# Fitting a minibinder to a Herpetosiphon glutaredoxin

Our target is a glutaredoxin from Herpetosiphon: MDWQLYMRPGCHLCDEAEQWLEALAHEFQAQLVCINILDDITVYERYKYKIPVLQIAAQSWYYPFNETTIRNALNSIPNPNQGV

We start from this 93-residue minibinder: GLSKKKLRKLFKEEGEEIFSEEVYKTMAAQIEKGYPEEAEEQLKDMLKDIKKKKPELYNEIIKVFPKYFDDKGNPKEVKIEFVKDFLDAVYGN

On the target, the site takes in H12, L13, E16 and E45 in helices, along with loop residues G10, C11, K48 to I51, and Y62 to P64. The binder meets it mainly with its second and third helices. Every structure and binding effect here is computed, and none is measured.

In each trial we alter the best design so far, which we call the incumbent, and compare the two.

## Helix 3 and the interface around it

Trial 1 makes the change D49E in the binder's helix 3, and predicted binding is essentially unchanged. Like the aspartate, the glutamate forms a salt bridge with target K48 and a hydrogen bond with target Y49. But the longer side chain no longer rests against that tyrosine and sits near the like charge of target E45, while binder D45 also loses hold of the tyrosine. Either acid seems to serve, and we keep D49.

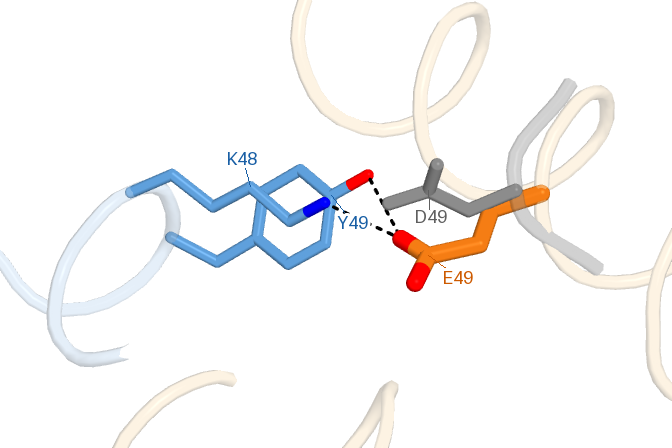
D49E beside target K48 and Y49, with the old side chain in gray, the new one in orange and the target's residues in blue. These views use one predicted model apiece and draw its polar contacts as dashes; the discussion ignores those that don't recur across predictions.

Trial 2 pairs K33N, in helix 2, with Y35K, in the following loop. The predicted effect is strongly negative. In the incumbent, K33 lies against target L13 and forms a salt bridge with target E16, while Y35 covers target H12 and hydrogen-bonds to that same glutamate. The variant cannot be placed reliably, so we have no new contacts to read. Giving up a charge pair and an aromatic ring together may simply cost too much.

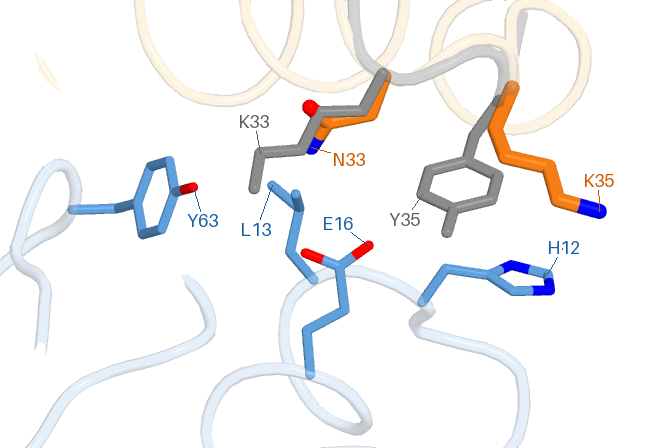
K33N and Y35K laid onto the earlier design's pose, with target H12, L13, E16 and Y63.

Trial 3 combines A29L in helix 2 with D45E in helix 3, and it ranks lower. The leucine touches target Y63, as the alanine does. The binder's new glutamate keeps its backbone hydrogen bond to target Y49 but loses the packing. Binder F19 now reaches that tyrosine, while binder Q42 loses its bond to the tyrosine's backbone. The fit there may be disturbed, though we cannot say by which change.

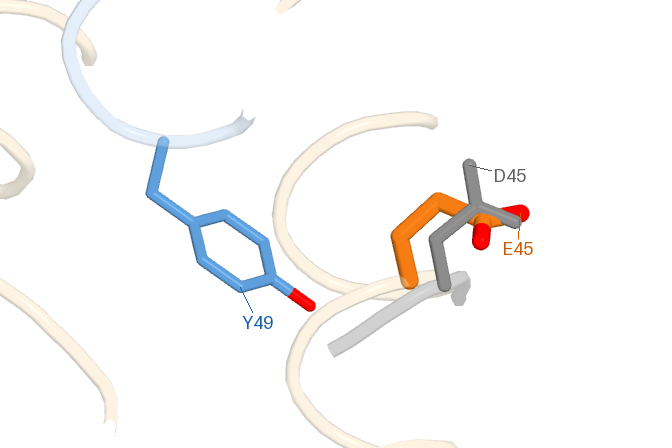
D45E, shown with target Y49.

Trial 4 tries D45Y alone, which is predicted to impair binding. You might expect two tyrosines to stack, but the new ring only grazes target Y49, and the backbone hydrogen bond and packing of the aspartate are gone. A short side chain probably lets this stretch of helix sit closer.

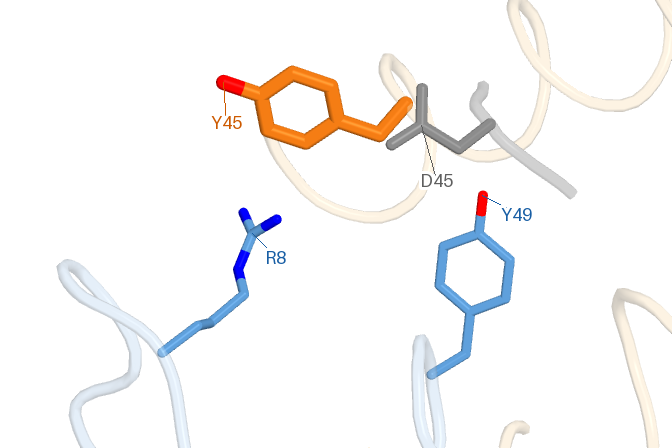
D45Y, shown with target R8 and Y49.

## Around target Y49 and K50

Trial 5 brings I18L in helix 1 together with A29L, and predicted binding is weaker. The isoleucine sits against target Y49, whereas its isomer hardly reaches it. Binder L29 touches target Y63 and P64. As in trial 3, binder F19 gains contact with Y49 and Q42 loses its hydrogen bond. That shared pattern suggests the leucine at 29 shifts the binder, but it is not tested alone.

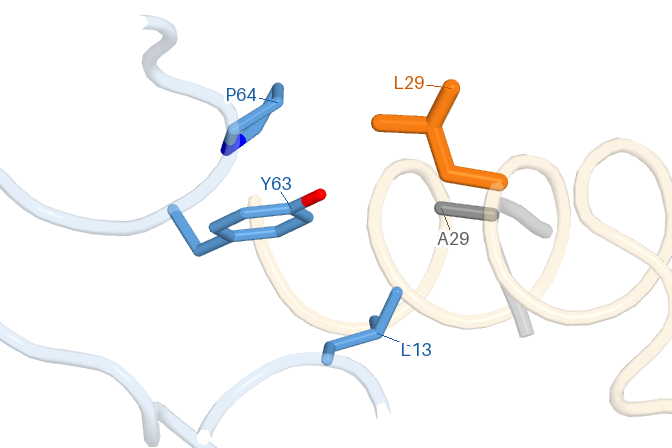
A29L, shown with target L13, Y63 and P64.

In trial 6 the changes are V23T in helix 2 and Q42N in helix 3. The predicted effect is positive. Threonine is about the size of valine and stays against target Y49, but its hydroxyl adds a hydrogen bond to that residue's backbone. The shorter N42 gives up the glutamine's bond to that backbone while still touching the tyrosine. Nearby, binder E22 meets target K50, and binder T26 bonds to the lysine's backbone, although E38 and D49 of the binder lose some packing. Helix 2 appears better seated on this loop, and both changes go into the new incumbent.

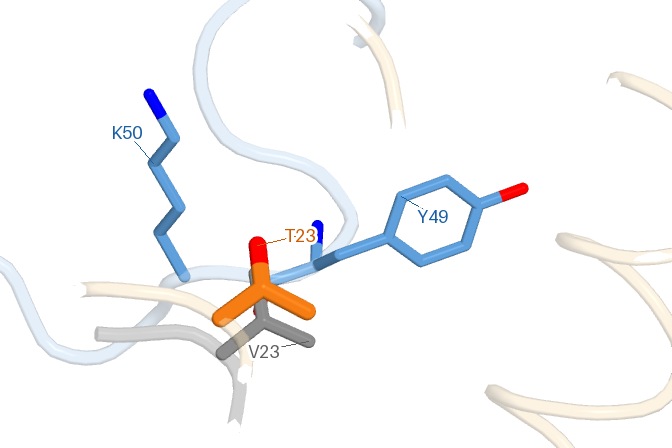
V23T, shown with target Y49 and K50.

Trial 7 introduces S20Q in the loop before helix 2, and the design ranks lower. The serine just brushes target K50, and the glutamine hydrogen-bonds to it. Meanwhile, binder T23 loses its bond to the backbone of target Y49. Reaching a flexible lysine may pull the neighbouring helix out of position, so a new hydrogen bond need not be a net gain.

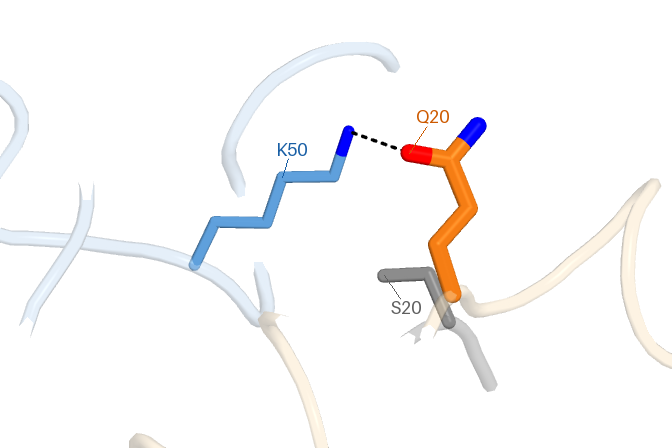
S20Q, shown with target K50.

## The flanks at target H12 and Y62 to P64

For trial 8 we have E22W in helix 2 and E38Y in helix 3. Predicted binding is much weaker. In the incumbent, E22 lies along target K50 and Y62, and E38 hydrogen-bonds to both the side chain and the backbone of target H12. With aromatics in their place, no trustworthy arrangement of the complex emerges. Added bulk, lost charge or lost hydrogen bonds could each be responsible.

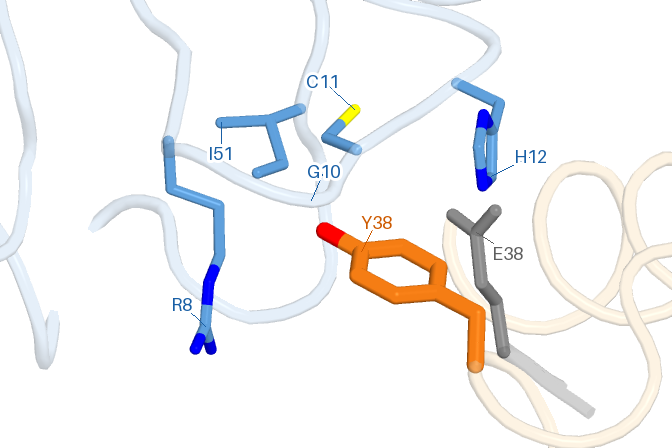
E38Y, shown with target R8, G10, C11, H12 and I51.

Trial 9, with E14D and K25N, is predicted to improve binding. Binder position 14, in helix 1, has no lasting contact with the target in either form. At position 25, in helix 2, the lysine only leans on target P64. The asparagine keeps that contact and hydrogen-bonds to the backbone of target Y63, a good use for a short amide. This is the likelier source of the gain, though the changes are not separated. We carry both forward.

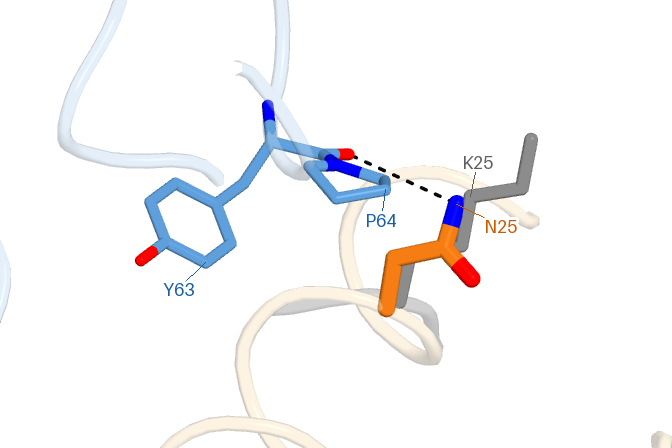
K25N, shown with target Y63 and P64.

## Helix 2 and the two target loops

Trial 10 changes the next residue, with T26V, and predicted binding is stronger. The threonine hydrogen-bonds to the backbone of target K50. Valine swaps the hydroxyl for a methyl group, gives up that bond, and nestles against target K50 and Y63. Between a lysine's hydrocarbon chain and an aromatic ring, nonpolar contact is apparently worth more. V26 joins the incumbent.

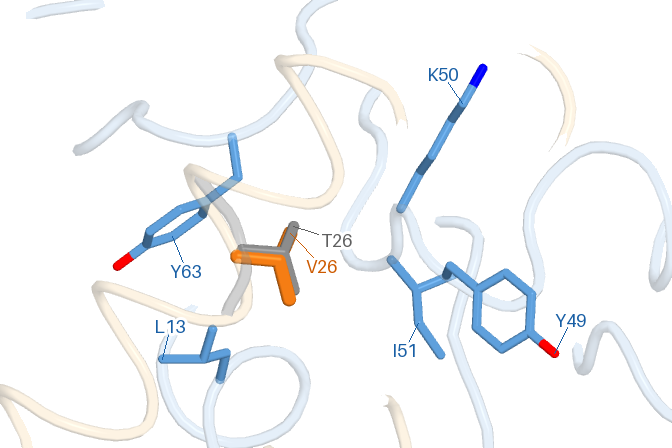
T26V, shown with target L13, Y49, K50, I51 and Y63.

Trial 11 couples T23V with E38I, and it ranks far lower. The valine loses the bond to the backbone of target Y49 but lies against both Y49 and K50. The isoleucine cannot make the glutamate's hydrogen bonds and only skims target G10 and H12. Further away, binder E22 leaves target K50, and binder K53 loses its salt bridge with target E45. The loosening seems to spread across the interface.

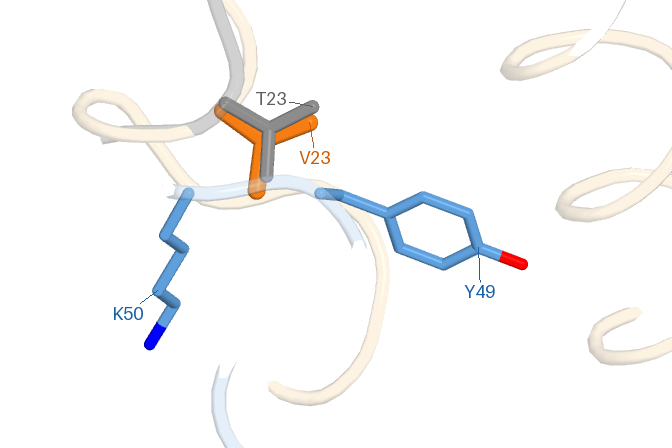
The T23V change of trial 11, shown with target Y49 and K50.

Trial 12 takes T23V by itself, and the predicted effect is neutral. Again the valine trades the hydrogen bond for contact with target K50, and binder N42 touches target Y49. The incumbent keeps T23, but we learn two things. The large drop in trial 11 most likely comes from E38I. And the threonine's hydrogen bond is dispensable in this background, so we should be wary of crediting it with the gain in trial 6.

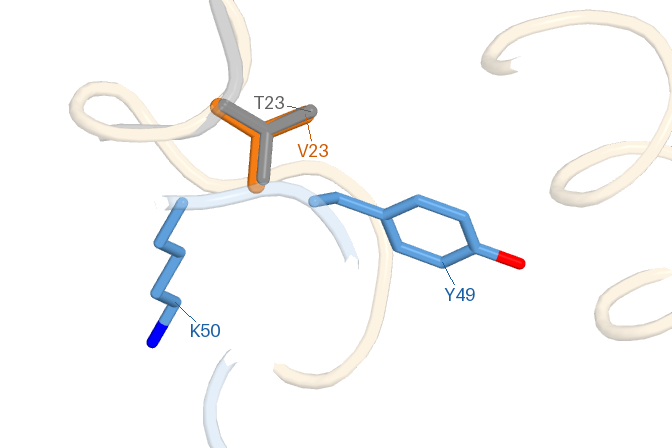
T23V on its own, shown with target Y49 and K50.

Trial 13 puts N25M alongside A29L, with a negative predicted effect. Methionine still touches target P64 but has no amide to bond to the backbone of target Y63. The alanine, which by now contacts target L13 and Y63, gives way to a leucine touching Y63 and P64. Binder V26 loses Y63 as well. Either larger side chain could be nudging helix 2 away.

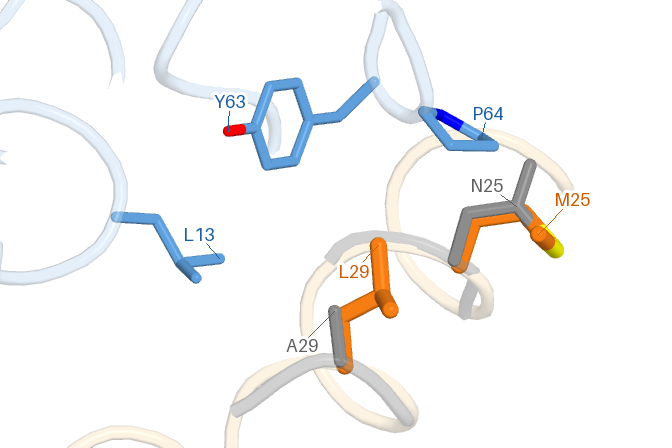
A29L and N25M, shown with target L13, Y63 and P64.

Trial 14 joins N25D to D49Y, and the pair is predicted to impair binding severely. Aspartate stays against target P64 but loses the bond to the backbone of Y63, perhaps because it cannot donate a hydrogen as asparagine can. The binder's new tyrosine finds no consistent partner, forfeiting the salt bridge with target K48 and the hydrogen bond with target Y49. Binder T23, V26 and K53 lose contacts too, and we cannot divide the damage between the changes.

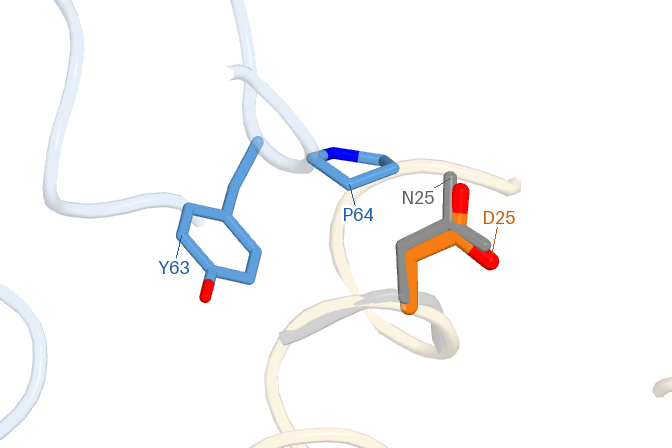
N25D, shown with target Y63 and P64.

With T23W in trial 15, predicted binding is weaker. Tryptophan touches target Y49 but lacks the threonine's backbone bond. Since valine does without that bond at no evident cost, size is the better explanation. Consistent with a displaced binder, V26 loses contact with target Y63, and K53 loses its salt bridge with target E45.

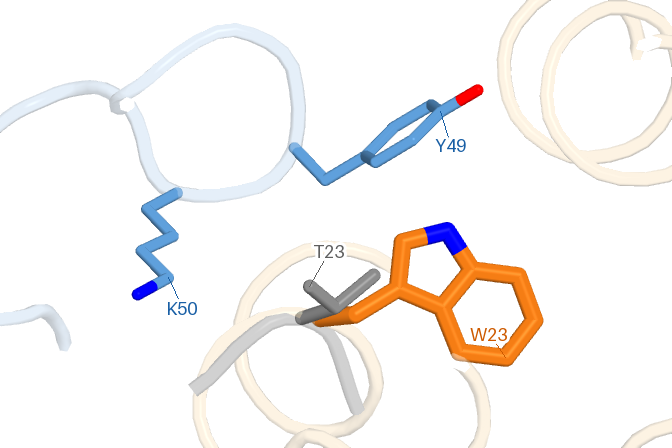
T23W, shown with target Y49 and K50.

Trial 16 makes the change A29S and ranks about level with the incumbent. Serine touches target L13 and Y63 just as alanine does, which suggests that a small side chain fits here with or without a hydroxyl. We keep A29.

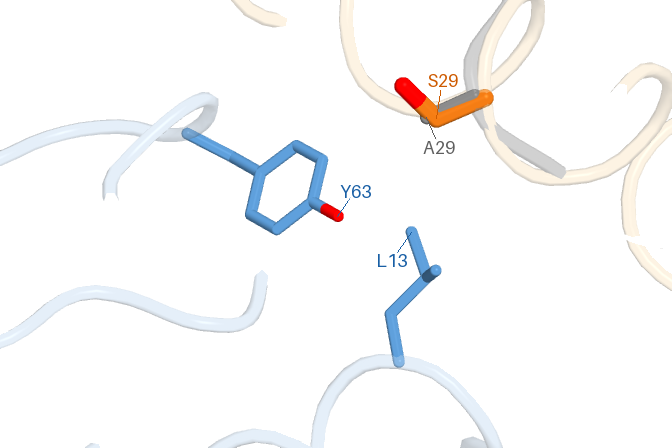
A29S, shown with target L13 and Y63.

## The whole interface

The best design overall is the one from trial 10, carrying E14D, V23T, K25N, T26V and Q42N. Its predicted binding is much stronger than that of the starting design, and its interface is modelled with confidence.

Here is its sequence: GLSKKKLRKLFKEDGEEIFSEETYNVMAAQIEKGYPEEAEENLKDMLKDIKKKKPELYNEIIKVFPKYFDDKGNPKEVKIEFVKDFLDAVYGN

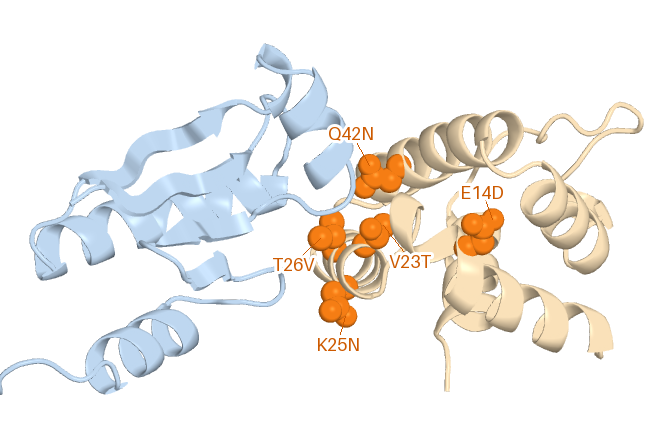
The whole final complex, with the target in pale blue, the binder in pale orange and the side chains that differ from the start as orange spheres.

So what does this target want? Along the binder's helix 2, the predictions favor compact side chains: threonine or valine at 23 against target Y49, valine at 26 between target K50 and Y63, and alanine or serine at 29. At 25 they favor asparagine, which reaches the backbone of target Y63.

Around that centre, they favor keeping the polar anchors. Binder E38 holds target H12, and binder K33 and Y35 engage target E16, though those two are tested only together. An acid at binder position 49 pairs with target K48 and bonds to target Y49, which binder D45 and M46 also hold. Binder E22 lies along target K50 and Y62, and binder K53 pairs with target E45.

The predictions argue against large rings at binder positions 23 and 45, glutamine at 20, and giving up the glutamate at 38. Leucine at 29 and aromatics at 22 or 49 are also suspect, although each appears only with another change. The favored binder sits close to the target's loops, with small side chains in the middle and well-matched polar groups around them.